# An antibody Fv against a bacterial HTH cro/C1-type protein

Target sequence: MGLILKNRLKELRARDGINQTELAKLTGVSRQTISLIERGEYTPSVIIAMKVSQVFKESLENVFSLVSTEE

Starting Fv: VH: EVKLLESGPGLVAPSESLSITCTISGFSLTNSAVSWIRQPPGKGLEWLGVIRGSGSKAFNSLFKSRLSITRDNSKSQVFLEMDSLQTDDTAMYYCAKSTAEIGFDYWGQGTSVTVSS VL: EIVMTQSPKFMSTSIGDRVNITCKATQNIKDDVTWYQQKPGQSPQALIFLASKRVTGVPARFTGSGSGTDFTLTINNVKSEDLADYFCLQDYNGPRTFGSGTKLEIK

Structure prediction before any mutation:
Amino acid sequence: MGLILKNRLKELRARDGINQTELAKLTGVSRQTISLIERGEYTPSVIIAMKVSQVFKESLENVFSLVSTEE
Amino acid sequence: EVKLLESGPGLVAPSESLSITCTISGFSLTNSAVSWIRQPPGKGLEWLGVIRGSGSKAFNSLFKSRLSITRDNSKSQVFLEMDSLQTDDTAMYYCAKSTAEIGFDYWGQGTSVTVSS
Amino acid sequence: EIVMTQSPKFMSTSIGDRVNITCKATQNIKDDVTWYQQKPGQSPQALIFLASKRVTGVPARFTGSGSGTDFTLTINNVKSEDLADYFCLQDYNGPRTFGSGTKLEIK
Repeated sequence: MGLILKNRLKELRARDGINQTELAKLTGVSRQTISLIERGEYTPSVIIAMKVSQVFKESLENVFSLVSTEE
Repeated sequence: EVKLLESGPGLVAPSESLSITCTISGFSLTNSAVSWIRQPPGKGLEWLGVIRGSGSKAFNSLFKSRLSITRDNSKSQVFLEMDSLQTDDTAMYYCAKSTAEIGFDYWGQGTSVTVSS
Repeated sequence: EIVMTQSPKFMSTSIGDRVNITCKATQNIKDDVTWYQQKPGQSPQALIFLASKRVTGVPARFTGSGSGTDFTLTINNVKSEDLADYFCLQDYNGPRTFGSGTKLEIK
């Protein structure tokens, strides 16, 4: 019973040819942090999430979405 | 399955222009980055440039003044144009698709271009 | 641009041998190295990404190591089908650049 934050980082990195290292540099975090976000093991701050979305030129809601664990 | 296939002129005279078409299948150009890479005979690989899913582009600065990369999403084609060819532009030309983990994961078979009078 | 200095340029070896191929980067590129194999008449295929991670389907005798500036591709128990050119790619910054390549010949 809760919320899971889903993301499109892996998809969008493939779309734009951006590896985790480049995304990390552009957003001011470590590559390991990007990896954790992608796997859903770290919930980014709103500032980091907005920076990520801006790198891909997408709205925040197009990159991150909340999903209920109860369907 | 992901496939890429290059088609080019084969032989180009010095000072002329090169046009190569990369025809893709198994993925959408709006969802993937496609790069052009060449390999001169007996030498290493040189990255030329990329067109991304968004349509944005980046070029190797050594070639930027002579290169144009465009695409037609409805035909699943990426185009490489290169001006002012010289004999040292003789190479095998490849298009390649990145995945999230591997920068050039799927490659076409390549098309040979010889610059000779 | 980041220069990848690859050695050796040529290597002749016997089946069953262990082979080391090195790439040295002109700056710290962390682990953003991909190793490629190019068999005669074929396009390149990725073997190792992120310096040490094997691409699915690549035999375990291929291993990658190193970080920062010095990277090694190791081929253990060389087989006849390993006849190829091998090269590294840096995917860290700027224009992507490749090592000059190593031609592996089997005696």

The target is a bacterial HTH cro/C1-type domain-containing protein, possibly just one domain of it. The site runs from helical Arg13–Asp16 through the Gly17–Asn19 loop to helical Thr21, Glu22 and Lys25, with Arg31, Phe56 and Lys57 alongside. All structures and binding outcomes here are model outputs, not measurements.

Binder residues are marked VH or VL and numbered sequentially along each chain; unmarked residues are the target's. Each trial mutates the best design so far, called the parent, and is compared with it.

## CDR-H2 and the area around Asp16

Q: In trial 1, would VH S54D be preferred over the parent for engaging the target?

A: No, the parent is predicted to bind far better and is kept. VH Ser54 only grazes Asp16, and the mutant yields no reliable complex. Placing one carboxylate beside another may cause repulsion.

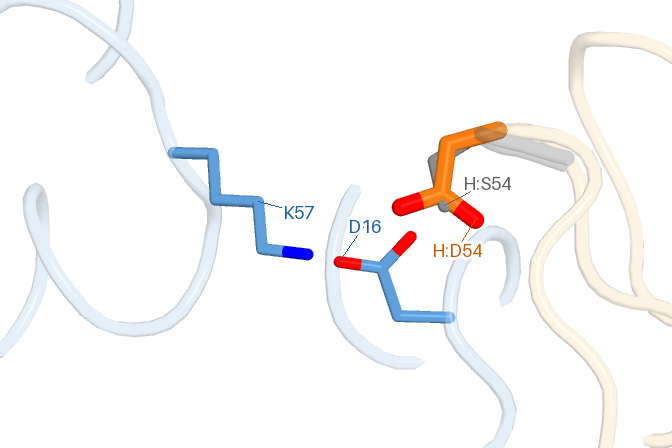
VH S54D near Asp16 and Lys57, with the old side chain gray, the new one orange and target residues blue. Each close-up shows one of several predicted models, with close polar atoms joined by dashes; the text counts only contacts that most of the models share.

Q: Would VH A58V, in trial 2, count as affinity-maturing?

A: Yes, predicted affinity rises, and the variant becomes the parent. Neither alanine nor valine at this CDR-H2 position makes lasting contact with the target, so the contacts leave the gain unexplained.

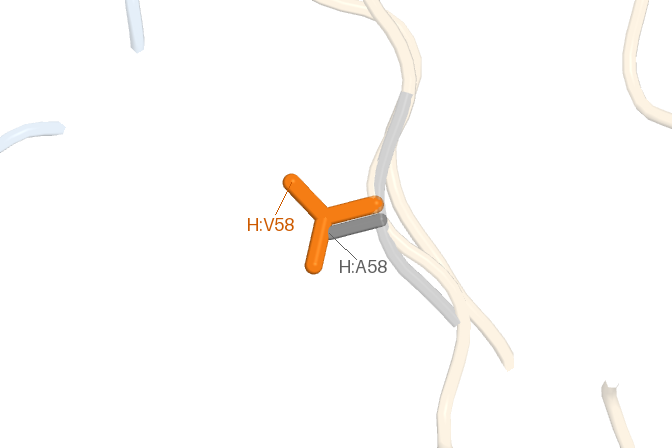
VH A58V, with no target residue close enough to draw.

## The third CDRs and their neighbors

Q: Does VH A100L, in trial 3, reduce affinity?

A: Yes, predicted affinity falls sharply, and the mutation is dropped. VH Ala100 in CDR-H3 rests against Lys10 and hydrogen-bonds through its backbone to Arg13. With leucine, no dependable binding arrangement emerges, which suggests too little room for the larger side chain.

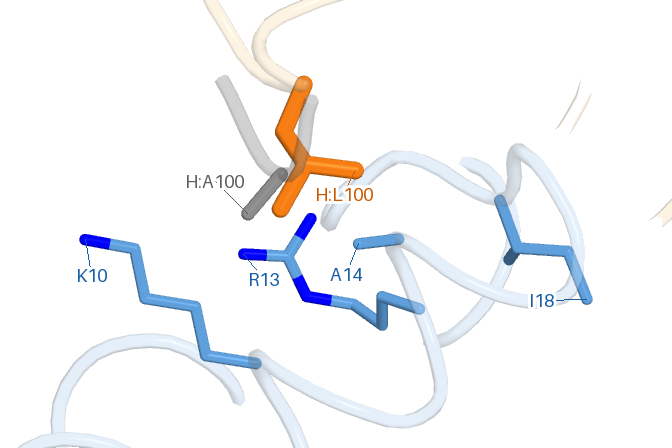
VH A100L beside Lys10, Arg13, Ala14 and Ile18.

Q: Does trial 4, pairing VL K30L with VL D91W, outperform the parent?

A: It does in the prediction, and both mutations carry forward. In CDR-L1, VL Leu30 brushes Thr21, where the lysine had no regular partner. In CDR-L3, VL Trp91 keeps the backbone hydrogen bond to Asn19 and trades the aspartate's side-chain bond for packing against that residue.

Elsewhere, VH Arg52 gains contact with Ile18, VH Ser54 forms a backbone hydrogen bond with Asp16, and VH Ala100 shifts its packing from Lys10 to Arg13. VH Glu101 loses a salt bridge to Arg13 but escapes the like charge of Glu38. A closer fit may explain the gain, though neither mutation can be credited alone.

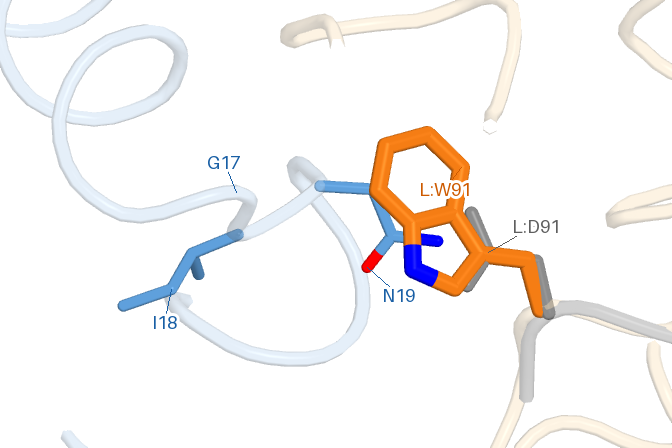
VL D91W next to Gly17, Ile18 and Asn19.

Q: Is binding lost with VH S98M in trial 5?

A: No, modelled binding improves, giving a new parent. VH Ser98 in CDR-H3 only skims Ala14 and Gly17, whereas methionine lies against Gly17, and VL Trp91 now also meets Ile18. The flexible, nonpolar chain plausibly fills space beside a glycine, which has no side chain of its own.

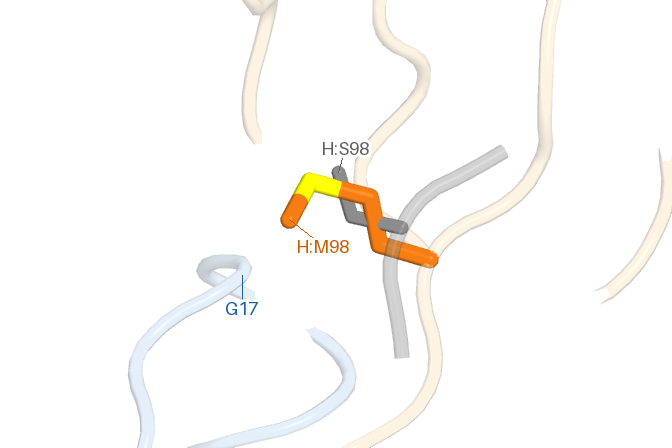
VH S98M beside Gly17.

Q: Suppose trial 6 swaps in VL N93D. Is that an upgrade?

A: No, the prediction is a wash, and the parent stays. The asparagine's faint contact with Lys25 becomes a salt bridge. The cost of pulling both charges away from water may cancel their attraction.

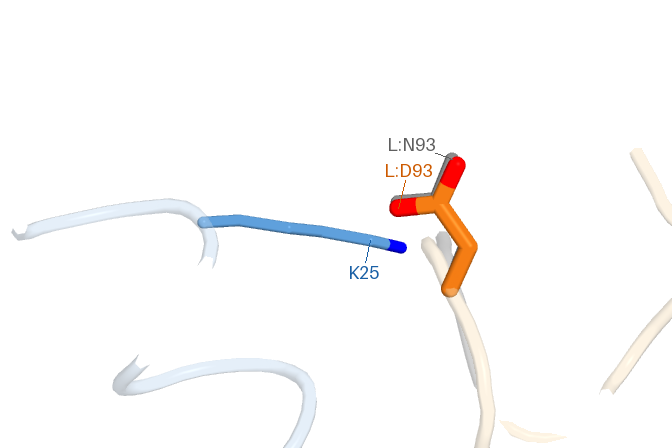
VL N93D beside Lys25.

## The contacts around Arg15 and Thr21

Q: Would trial 7's VH G53E be preferred over the parent?

A: No, the parent is expected to bind much better and is retained. VH Gly53 in CDR-H2 shares a backbone-to-backbone hydrogen bond with Arg15. Glutamate packs against Arg15 but loses that bond and forms no salt bridge. A side chain here probably holds the two backbones apart.

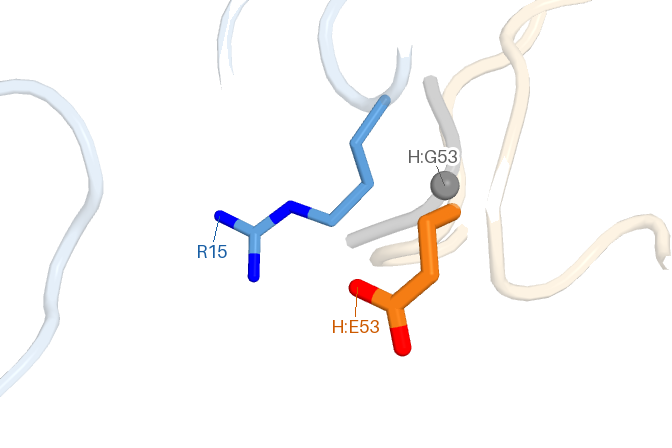
VH G53E beside Arg15.

Q: Do VH S54Y and VL N93F together mature affinity in trial 8?

A: No, computed affinity stays about flat, and neither is kept. VH Tyr54 leans on Arg15, where serine only grazed Arg15 and Asp16. VL Phe93 hardly reaches Lys25, much like the asparagine. These positions seem to accommodate rings without a net benefit.

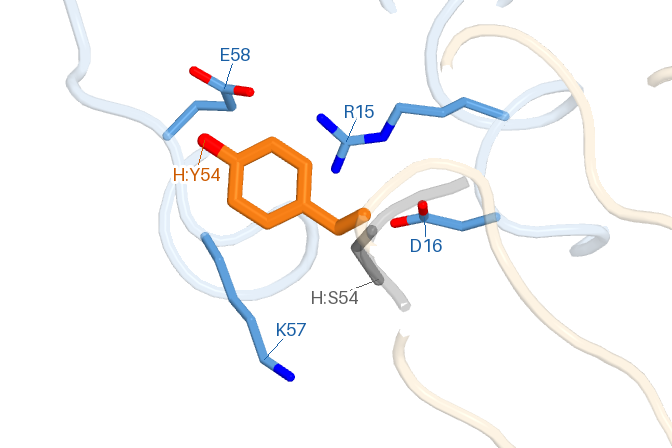
VH S54Y near Arg15, Asp16, Lys57 and Glu58.

Q: Does VL D32A reduce affinity in trial 9?

A: Yes, by a large predicted margin, so it is discarded. VL Asp32 in CDR-L1 hydrogen-bonds to Thr21 and forms a salt bridge with Arg31. Alanine sits against Thr21 but can make neither bond, suggesting that the carboxylate is an important anchor.

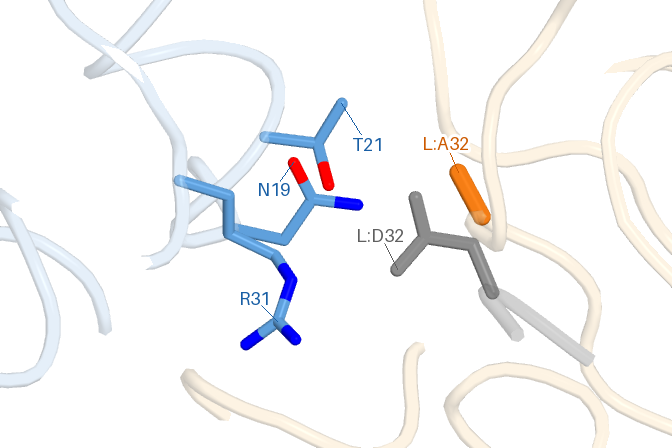
VL D32A near Asn19, Thr21 and Arg31.

Q: Does trial 10, combining VH G53P and VL L50I, outperform the parent?

A: No, it underperforms in the model, and the parent stands. Proline replaces glycine's backbone hydrogen bond to Arg15 with packing, while VL Ile50 in CDR-L2 loses the leucine's slight contact with Arg31. VL Leu30 gains packing against Arg31, but VH Glu101 loses both packing and a salt bridge with Lys10. The missing backbone bond is a likely contributor, as in trial 7, though the two mutations are not separated.

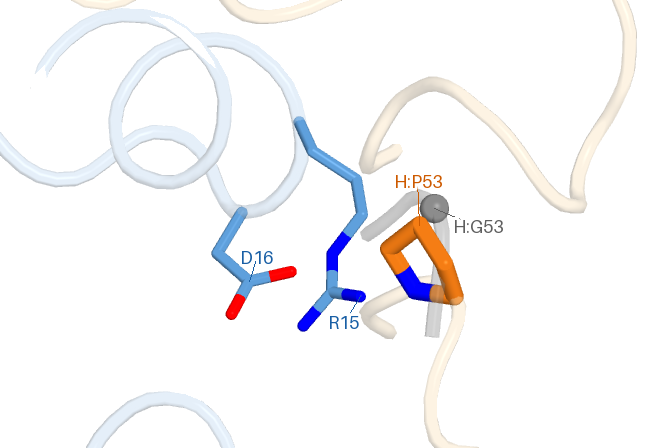
VH G53P beside Arg15 and Asp16.

Q: Is binding lost with VH A33I in trial 11?

A: Yes, predicted binding declines steeply, and alanine stays. VH Ala33 in CDR-H1 makes backbone-to-backbone hydrogen bonds with Ala14 and Arg15 and nestles against Asp16. The isoleucine variant finds no convincing placement on the target, probably because its branched side chain obstructs so close an approach.

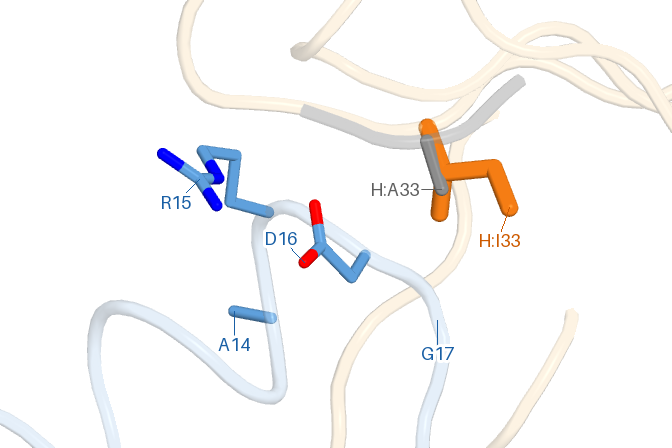
VH A33I near Ala14, Arg15, Asp16 and Gly17.

Q: Would swapping in VH G53D for trial 12 be an upgrade?

A: No, it is a major predicted downgrade and is not kept. Like glutamate and proline, aspartate contacts Arg15 but forfeits glycine's backbone hydrogen bond. Shortening the acid does not help, which points to a need for space rather than an opposite charge.

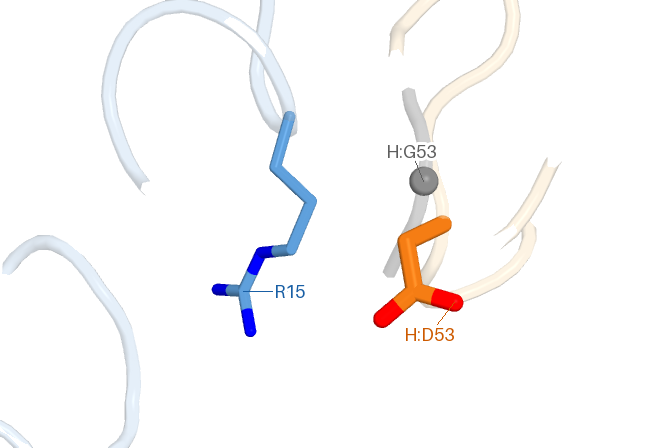
VH G53D beside Arg15.

Q: Would trial 13, with VH S54H and VL L30N, be preferred over the parent?

A: No, they are predicted to bind about equally, so the parent remains. VH His54 settles against Arg15, which serine only brushed, while VL Asn30 gives up the leucine's light contact with Thr21. Salt bridges from VL Asp32 to Arg31 and from VL Arg96 to Glu22 also disappear. Gains and losses may offset each other, but the contacts do not settle it.

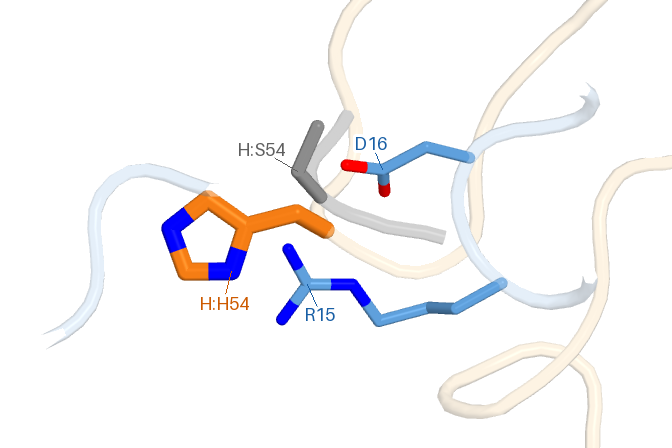
VH S54H beside Arg15 and Asp16.

## CDR-L1 and CDR-L3, from Asn19 to Arg31

Q: Is trial 14's set of VL L30I, D32T, W91L and Y92I affinity-maturing?

A: No, it erodes predicted affinity, and all four are dropped. VL Ile30 fits more closely against Thr21. VL Thr32 also packs there, but lacks the aspartate's hydrogen bond and its salt bridge to Arg31. VL Leu91 keeps the backbone bond to Asn19 while losing the tryptophan's packing against Ile18 and Asn19. VL Ile92 still meets Thr21 but loses the tyrosine's packing and backbone bond with Lys25.

New bonds link VH Glu101 to Arg13, VL Asn93 to Lys25 and the VL Gly94 backbone to Glu22. Meanwhile, VH Met98 leaves Gly17, and VH Ala100 loses its Arg13 bond and Ala14 contact. Removing the acid at VL 32 may matter, as in trial 9, but no single mutation can be blamed.

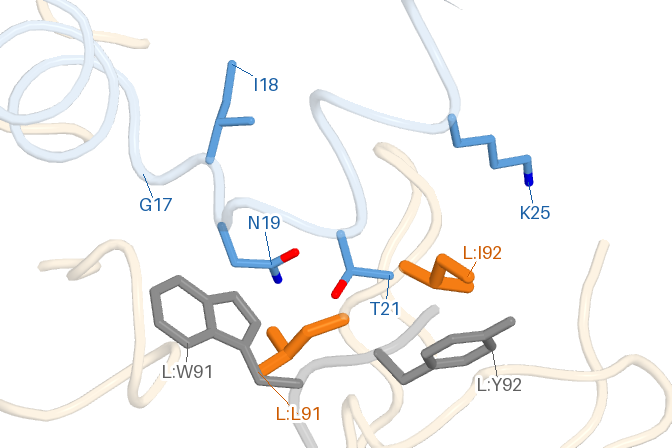
VL W91L and Y92I near Gly17, Ile18, Asn19, Thr21 and Lys25.

Q: In trial 15, do VL D32E, W91N, N93D and P95Q reduce affinity?

A: No, they raise it in the prediction, and all four are kept. VL Glu32 preserves the bonds to Thr21 and Arg31, adding packing against Thr21 and a hydrogen bond to Asn19. VL Asn91 gives up the tryptophan's packing but retains the backbone bond to Asn19. VL Asp93 lies more firmly against Lys25, and VL 95 stays off the target as either proline or glutamine.

VH Gly53 gains a backbone bond to Asp16, and VH Glu101 a salt bridge to Arg13. Lost are the bonds from VH Arg52 to Asp16 and VH Ala100 to Arg13, along with VH Met98's contact with Gly17. Glutamate's longer reach is a plausible benefit, but the gain belongs to the set.

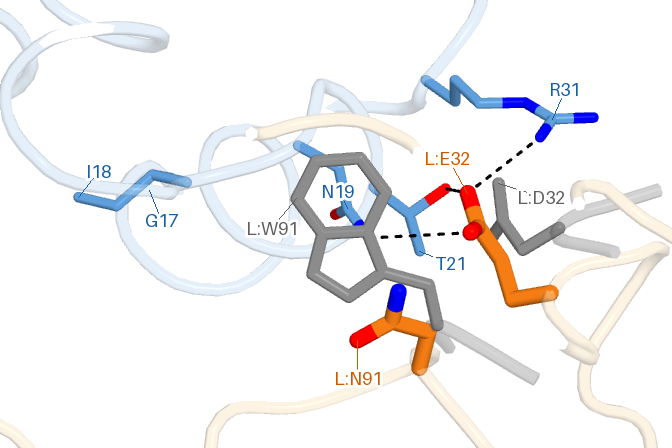
VL D32E and W91N near Gly17, Ile18, Asn19, Thr21 and Arg31.

## The whole interface

The best design overall comes from trial 15. It carries VH A58V and S98M, plus VL K30L, D32E, D91N, N93D and P95Q. It is predicted to bind far better than the starting Fv, with a confidently modelled interface.

Its sequence: VH: EVKLLESGPGLVAPSESLSITCTISGFSLTNSAVSWIRQPPGKGLEWLGVIRGSGSKVFNSLFKSRLSITRDNSKSQVFLEMDSLQTDDTAMYYCAKMTAEIGFDYWGQGTSVTVSS VL: EIVMTQSPKFMSTSIGDRVNITCKATQNILDEVTWYQQKPGQSPQALIFLASKRVTGVPARFTGSGSGTDFTLTINNVKSEDLADYFCLQNYDGQRTFGSGTKLEIK

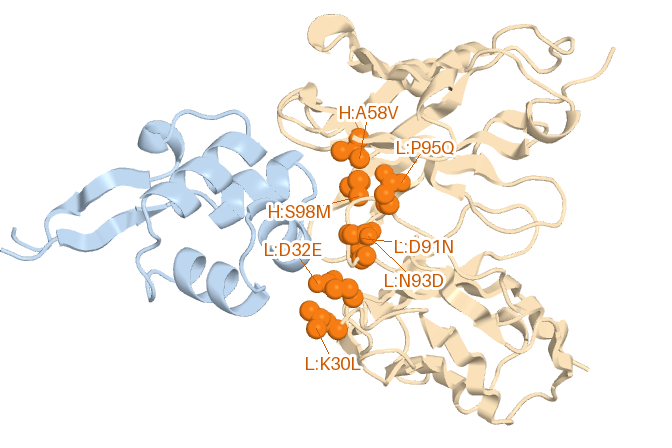
The final complex, with the target pale blue, the binder pale orange and side chains that differ from the start as orange spheres.

The predictions favor small residues where VH hugs Arg13–Asp16: alanine at VH 33 and 100, and glycine at VH 53. VH Ala33 and Gly53 both bond to the Arg15 backbone, and every enlargement tried at these three positions fares poorly, even acids beside the arginine. VH 54 appears to tolerate rings, but aspartate is best avoided there. Valine at VH 58 and methionine at VH 98 each help, though neither has a firm target contact in the final model.

The predictions also favor keeping an acid at VL 32, where the best design's glutamate links Asn19, Thr21 and Arg31. VL 91 holds Asn19 through its backbone with every side chain tried, and VL Tyr92 covers Thr21 and Lys25. Around them, VL Asp31 pairs with Arg31, VH Glu101 with Arg13, and VH Arg52 and VL Arg96 with Glu22. An extra salt bridge to Lys25 brings no predicted gain by itself, so preserving the close backbone fit and the VL 32 carboxylate comes first.